# Designing an antibody against a bacterial DUF192 protein

The target is a bacterial DUF192 domain-containing protein: MLPTVKLGDQEVKLEVASSSEEIEHGLMYRTSMPETQGMVFLFHPHRPVAFWMYHTLISLDMLFVRDGKIVKICKQVPPCKSEDTSKCPTYPAESTIDVSEVIEVNGGYCDRHGVKEGDSVQFDFPSK

The starting antibody Fv, numbered sequentially along each chain, is: VH: EVQLQESGAELVRPGTSVKMSCKAAGYNFRDLILGWVKQRPGHGLEWIGDIDTFLDTINYNEKFKGKATLTADTSSSTAYMQLSSLTSEDSALYYCARTGVGRMSIRMYWGQGTLVTVSA VL: DIVMTQSPASLSASVGETVTITCRASENIRNLLTWYQQKQGKSPQLLVYNANRLEEGVPSRFSGSGSGTQFSLKINSLQPEDFGSYYCQHFKKKPYTFGTGTKLEIK

Predicted structure:
Amino acid sequence: MLPTVKLGDQEVKLEVASSSEEIEHGLMYRTSMPETQGMVFLFHPHRPVAFWMYHTLISLDMLFVRDGKIVKICKQVPPCKSEDTSKCPTYPAESTIDVSEVIEVNGGYCDRHGVKEGDSVQFDFPSK
Amino acid sequence: EVQLQESGAELVRPGTSVKMSCKAAGYNFRDLILGWVKQRPGHGLEWIGDIDTFLDTINYNEKFKGKATLTADTSSSTAYMQLSSLTSEDSALYYCARTGVGRMSIRMYWGQGTLVTVSA
Amino acid sequence: DIVMTQSPASLSASVGETVTITCRASENIRNLLTWYQQKQGKSPQLLVYNANRLEEGVPSRFSGSGSGTQFSLKINSLQPEDFGSYYCQHFKKKPYTFGTGTKLEIK
């Protein structure tokens, strides 16, 4: 049973990345993803992160979350197919950001569904 | 977890070529970046190059251009390195290594190595 | 190419001691620095990635630090299995060059 979160006007089902291996894989190699599906990356306890799109094939919105609030959105982050990893930008640009979670959804989701920085998020994790 | 199985030791003559293999198991081969590293006593570790089976690209350390040729066969899940015009300087342990690409990092995981001995 | 310089080249220490190995990059590599341990006759094994992240299964007595051009690997309370060679490697841009290596020997 996947956890969910309401993001704007939609309920989004979230794959969970909590282990080191899951966080590393993320959404790499996916050629598509349903509009109401995404991934949540867990950082408990919270820590500074910077994400990149190396070997990620689809455009994503990255929602950086701390203490139940969206503190940063990187919108329509493009795929990076460069063979030189130094040409793949990290997000947020040129910095890290201290988060408890990161949510990734399809690129453009936040604009289509009215998701903004400062919005509250509450994850519905299955207890079982 | 991907496991790398490299071909066995080679004893070869100067001026010849040798081709070694690295079979990847436990992962989709088209998701792999497979690199090669040379190790000789007194010379440390030298990155030779890699083949990115996802992007279909090959990158060489300039030092090894013309010496090393990297190929891959997706149907057998095997990467290859050929060394040409062998000299005693090519006697070394050669590792195949998988580059694990992640959301925030790159990590490398190594095979057991192939010993090449070039002897007159 | 980015030149990686390790020091010391060799180091003798006793079980229970704490040691620090350093790695310097010739240009800013941010945190894209990896540490390996290589025991005699074995392939290199990943210890630390992204400068300070421990690989799963690596004992907590290992720690990495640094960013930019200066990096350190610290081994607290050395154990007999910690003796061997240590290498750093960067992942900023290809070629992904290695440090010159540090041999850690039992005193």

All structures and binding outcomes here are computed predictions, not laboratory measurements.

## The heavy-chain loops

What happens when heavy Asp52Ala, Leu55Asn, Arg103Val and Arg107Met arrive together?

Result: The design scores below the starting antibody, which remains the reference. It cannot be placed reliably on the target, so its contacts are unknown. Heavy Arg103 has the most to lose, including a salt bridge to target Glu104, though the hydrogen bond from heavy Asp52 to target His55 may matter too.

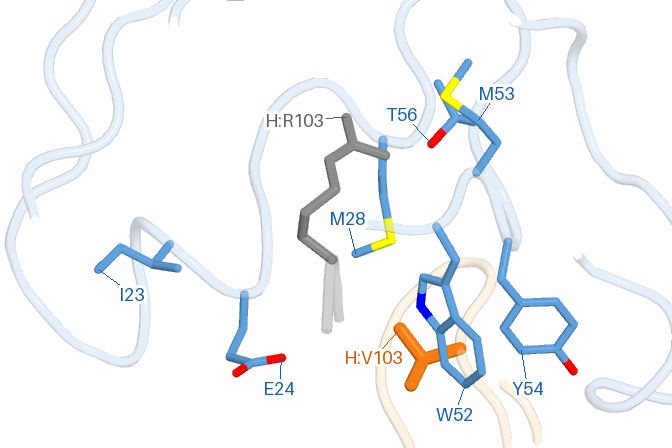
Heavy Arg103Val overlaid on the reference pose near target Glu24, Trp52 and Thr56, with the old side chain gray, the new one orange and target residues blue. In every panel, a dashed line is a polar contact in that particular model; a bond that most other predictions lack is treated as absent in the text.

What does heavy Gly100Leu do on its own?

Result: It is predicted to improve binding greatly and becomes the reference. Neither residue at this CDR-H3 position holds a steady target contact. Elsewhere, heavy Val101 gains contact with target Trp52, heavy Arg103 meets target Met28, and heavy Asp52 hydrogen-bonds to target Tyr54, while bonds to target Thr56 and Thr85 are lost. Leucine restricts the backbone more than glycine does, so it may help by shaping the loop.

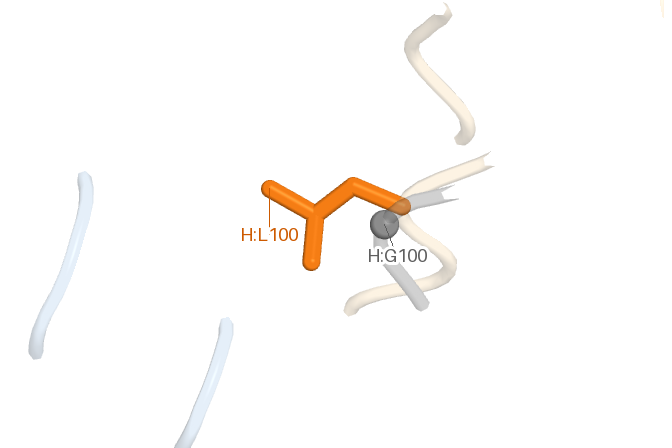
Heavy Gly100Leu, with no target residue near enough to draw.

How do heavy Asp31Tyr and Val101Ile fare as a pair?

Result: They are expected to help, and both enter the reference. In CDR-H1, heavy Tyr31 lies against target His25 as well as Tyr29, though a backbone hydrogen bond to the latter goes. Heavy Ile101 keeps target Trp52 and Tyr54 and also reaches Thr85. Both larger side chains cover more surface, and either could explain the gain.

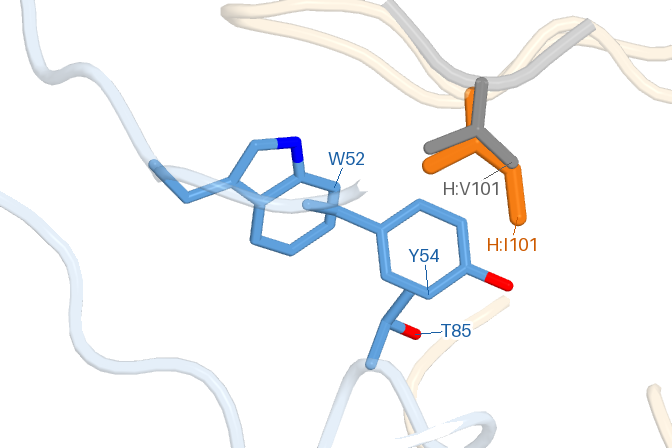
Heavy Val101Ile beside target Trp52, Tyr54 and Thr85.

## Around target Tyr54 and His55

What is the effect of heavy Asp52His in CDR-H2?

Result: This substitution is predicted to impair binding and is dropped. Aspartate hydrogen-bonds to target Tyr54 and His55, whereas histidine keeps only Tyr54. Heavy Ile33 and Phe54 also lose contact with target His55, suggesting that a compact carboxylate fits here better than a ring.

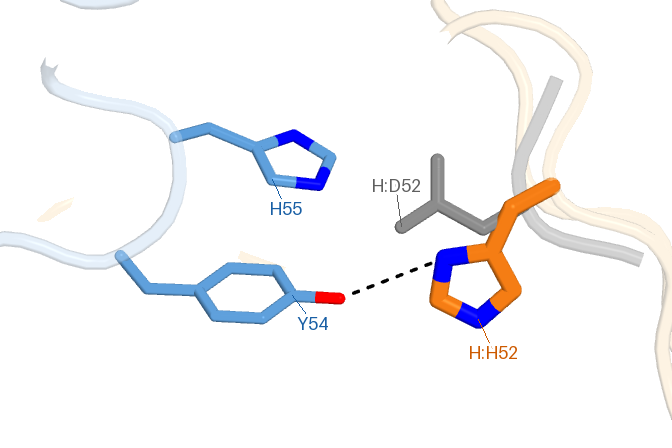
Heavy Asp52His next to target Tyr54 and His55.

What comes of combining heavy Arg30Lys, Leu55Phe, Thr99Ile and Ile101Val?

Result: The design outperforms the reference in silico and replaces it. Where heavy Leu55 rests against target His55, phenylalanine spans target Tyr29, His55 and Leu57, a plausible match for a broad aromatic face. The restored heavy Val101 keeps target Tyr54 and trades Trp52 and Thr85 for His55. Heavy positions 30 and 99 have no steady target contact before or after, while light Arg30 gains hydrogen bonds to the target backbone at Ser86 and Cys88. No substitution can take the credit alone.

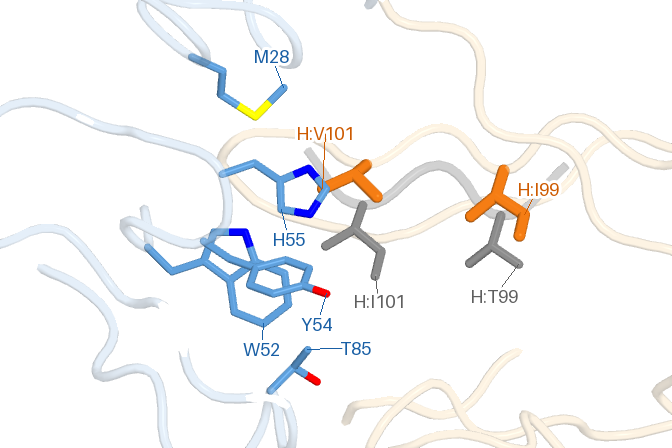
Heavy Ile101Val and Thr99Ile, with target Trp52, Tyr54, His55 and Thr85.

## Across the heavy and light chains

How does the antibody respond to heavy Ile33Leu and Arg103Val with light Arg30His and Tyr96His?

Result: It scores far below the reference, and no dependable complex emerges. Valine cannot reproduce the salt bridge from heavy Arg103 to target Glu104, and histidine may be too short for the bonds light Arg30 makes to the target backbone. Heavy Ile33 and light Tyr96 only graze the target, making them less likely causes.

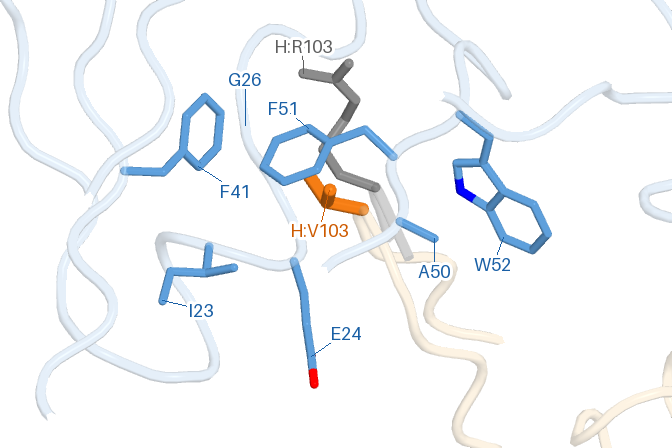
Heavy Arg103Val among target Glu24, Phe51 and Trp52.

What about heavy Phe54Tyr, Phe55Leu and Val101Leu with light Arg30Ser?

Result: The set is predicted to be highly damaging. Heavy Tyr54 preserves contact with target Tyr29, but heavy Leu55 only brushes the surface, giving up the phenylalanine's broad contact. Heavy Leu101 exchanges target His55 for Trp52, and light Ser30 loses the bonds to target Ser86 and Cys88. The smaller side chains at heavy 55 and light 30 are plausible contributors.

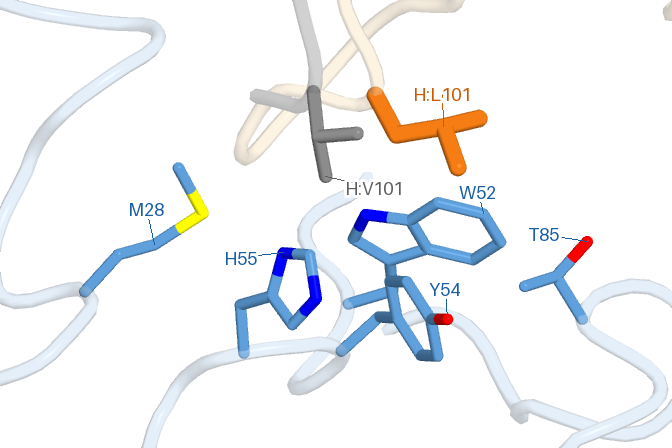
Heavy Val101Leu near target Trp52, Tyr54 and His55.

Where do heavy Tyr31Phe, Gly102Glu, Met104Tyr and Arg107Lys lead?

Result: This design underperforms the reference by a wide margin in silico. Heavy Phe31 and Glu102 retain their predecessors' contacts. Heavy Tyr104 keeps target Phe43 and Phe51 but loses Val49 and Ala50, perhaps because a rigid ring adapts less well than methionine. Heavy Lys107 lacks arginine's hydrogen bond to target Ser20 and salt bridge to Glu24. Backbone bonds from heavy 103 and 104 to target Glu24 also vanish, suggesting a displaced loop.

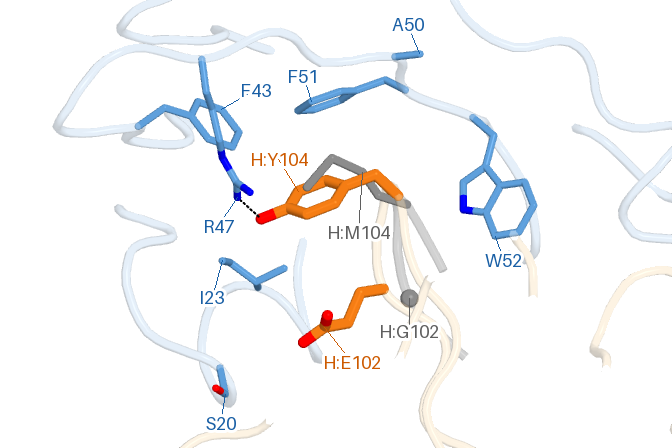
Heavy Met104Tyr and Gly102Glu, with target Phe43, Ala50, Phe51 and Trp52.

What follows from heavy Phe55Leu, Gly102Leu and Arg103Lys plus light Arg53Asn?

Result: Together they are expected to hurt badly, and the binding geometry becomes uncertain. Light Asn53 removes a positive charge near target Arg47, but any benefit is outweighed. Lysine keeps the charge of heavy Arg103 without its flat hydrogen-bonding group, heavy Leu102 may crowd the loop beside target Trp52, and the ring at heavy 55 is gone.

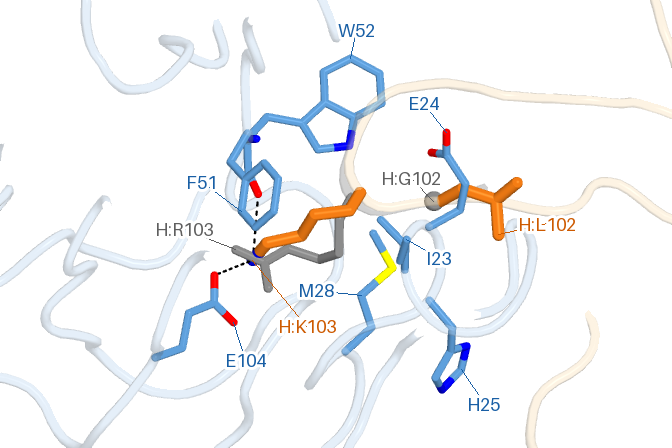
Heavy Arg103Lys and Gly102Leu near target Glu24, Trp52 and Glu104.

How do heavy Asp52Gly and Phe54Asp perform alongside light Arg53Ser and Tyr96Ile?

Result: They score far below the reference. Heavy position 54 trades its contact with target Tyr29 for a negative charge close to target Glu83, a likely repulsion. Neighbouring heavy Phe55 loses target Tyr29 and Leu57. The other new residues touch the target lightly or not steadily, and removing the like-charge pairing with target Arg47 again fails to compensate.

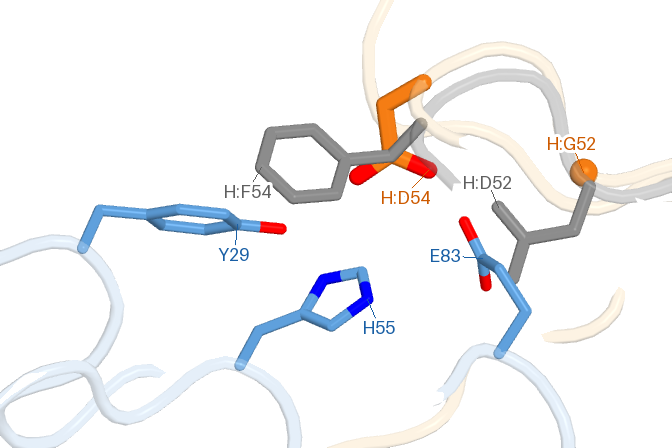
Heavy Phe54Asp and Asp52Gly near target Tyr29, His55 and Glu83, with the old binder overlaid on the new pose.

## The CDR-H3 tip and its surroundings

What does heavy Gly102Lys do alone?

Result: It is predicted to impair binding severely. The backbone hydrogen bond to target Trp52 survives, and lysine adds contact with target Glu24. However, heavy Tyr31, Phe55 and Val101 lose target His25, Tyr29 and His55, respectively. A bulky side chain here may shift the antibody whatever its charge, consistent with the glutamate and leucine designs.

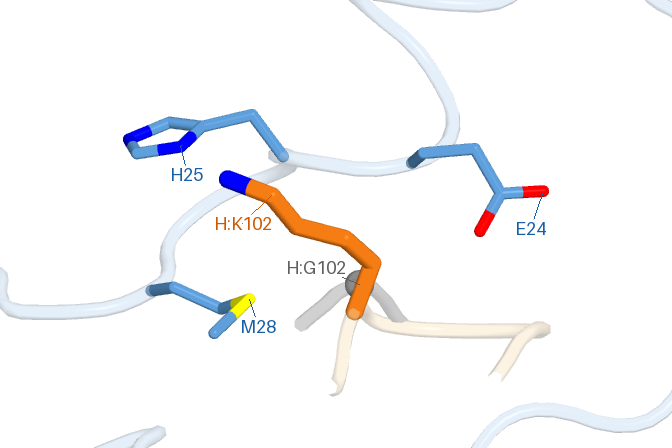
Heavy Gly102Lys beside target Glu24, His25 and Met28.

And heavy Ser105Pro?

Result: Proline is predicted to be very damaging, leaving no trustworthy placement. In the reference, heavy Ser105 hydrogen-bonds to target Glu24 through both backbone and side chain. Proline has neither a backbone NH nor a hydroxyl, and its ring may also distort the loop.

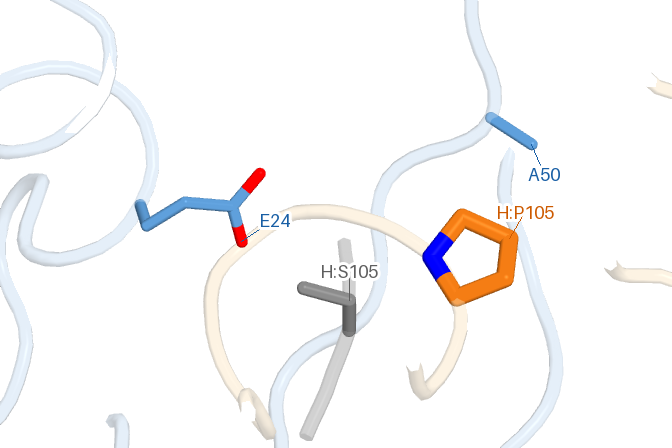
Heavy Ser105Pro with target Glu24 and Ala50.

What happens with heavy Tyr31Gln and Arg103Gln plus light Arg53Lys and Tyr96Ser?

Result: The design scores far below the reference. Heavy Gln103 preserves much of arginine's packing and backbone bonding but lacks the salt bridge to target Glu104, hinting that charge matters. Heavy Gln31 also loses target His25. Light Lys53 still sits near the like-charged target Arg47, and light Ser96 gives up a marginal contact with target Tyr54.

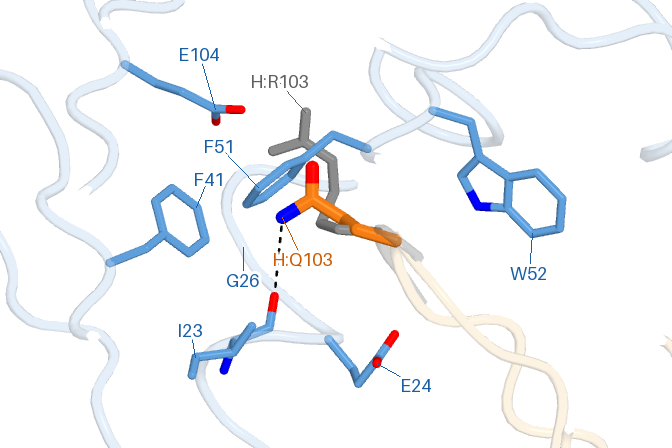
Heavy Arg103Gln among target Glu24, Phe51, Trp52 and Glu104.

How does heavy Ile33His, in CDR-H1, compare?

Result: It is predicted to be tolerated, scoring about level with the reference, which stays in place. Isoleucine only skims target Tyr29 and His55, and histidine makes no lasting contact, so little appears to be at stake.

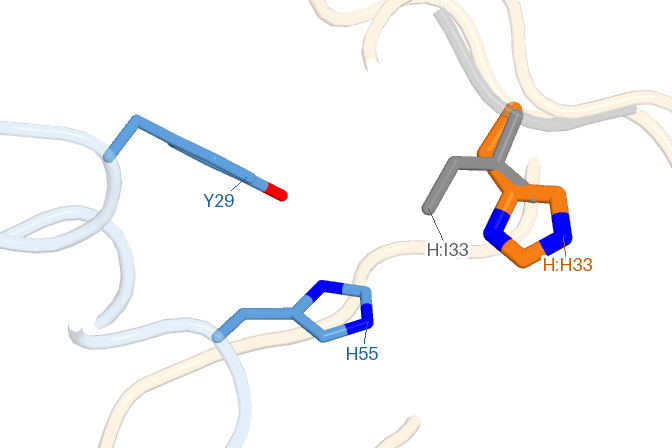
Heavy Ile33His near target Tyr29 and His55.

What do heavy Val101Leu and Arg103Met do together?

Result: The pair strongly underperforms in silico. Heavy Leu101 keeps target Tyr54 and His55 and adds Met28. Heavy Met103 retains target Phe51 and the backbone pairing with Glu24 and Trp52, but loses other packing, the side-chain bond to the target Trp52 backbone and the Glu104 salt bridge. Those losses seem the likelier cause, although leucine is never tested alone.

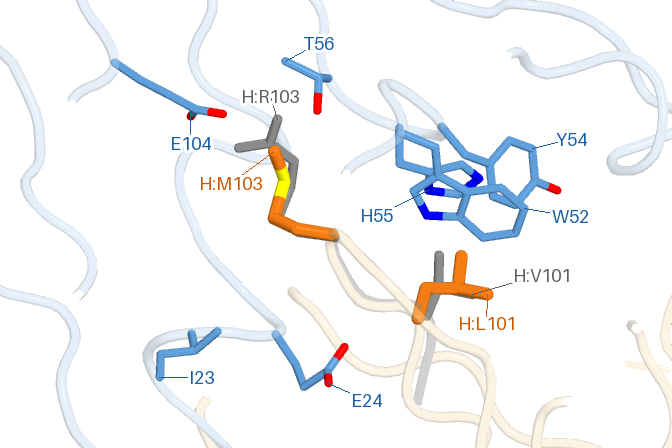
Heavy Arg103Met and Val101Leu, with target Glu24, Trp52, Tyr54, His55 and Glu104.

## The whole interface

The best design scores far above the start. It carries heavy Arg30Lys, Asp31Tyr, Leu55Phe, Thr99Ile and Gly100Leu, with the light chain unchanged.

Its sequence is: VH: EVQLQESGAELVRPGTSVKMSCKAAGYNFKYLILGWVKQRPGHGLEWIGDIDTFFDTINYNEKFKGKATLTADTSSSTAYMQLSSLTSEDSALYYCARILVGRMSIRMYWGQGTLVTVSA VL: DIVMTQSPASLSASVGETVTITCRASENIRNLLTWYQQKQGKSPQLLVYNANRLEEGVPSRFSGSGSGTQFSLKINSLQPEDFGSYYCQHFKKKPYTFGTGTKLEIK

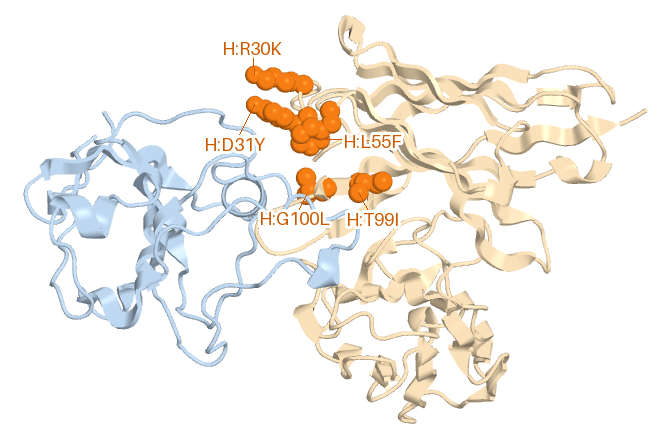
The final complex, with the target pale blue, the binder pale orange and side chains that differ from the start as orange spheres.

The predictions favor an intact CDR-H3 tip: glycine at heavy 102, arginine at 103 to pair with target Glu104, and flexible methionine at heavy 104 against target Phe43, Val49, Ala50 and Phe51. Heavy Ser105 and Arg107 supply polar partners for target Glu24. Leucine at heavy 100 appears to support this loop indirectly, while valine and isoleucine at heavy 101 both occur in improved designs.

Around that core, the predictions favor aromatic rings at heavy 31, 54 and 55 near target Tyr29, aspartate at heavy 52, and a long hydrogen-bond donor such as arginine at light 30. Light Leu32, Phe91 and Lys92, never varied, cover target Asp84 to Ser86. The preferences at heavy 52, 100, 102 and 105 rest on single substitutions; the others are inferred from combinations and contacts. The changes to avoid are bulk at heavy 102, proline at heavy 105, histidine at heavy 52 and, less certainly, replacing heavy Arg103 or putting an acid at heavy 54 near target Glu83.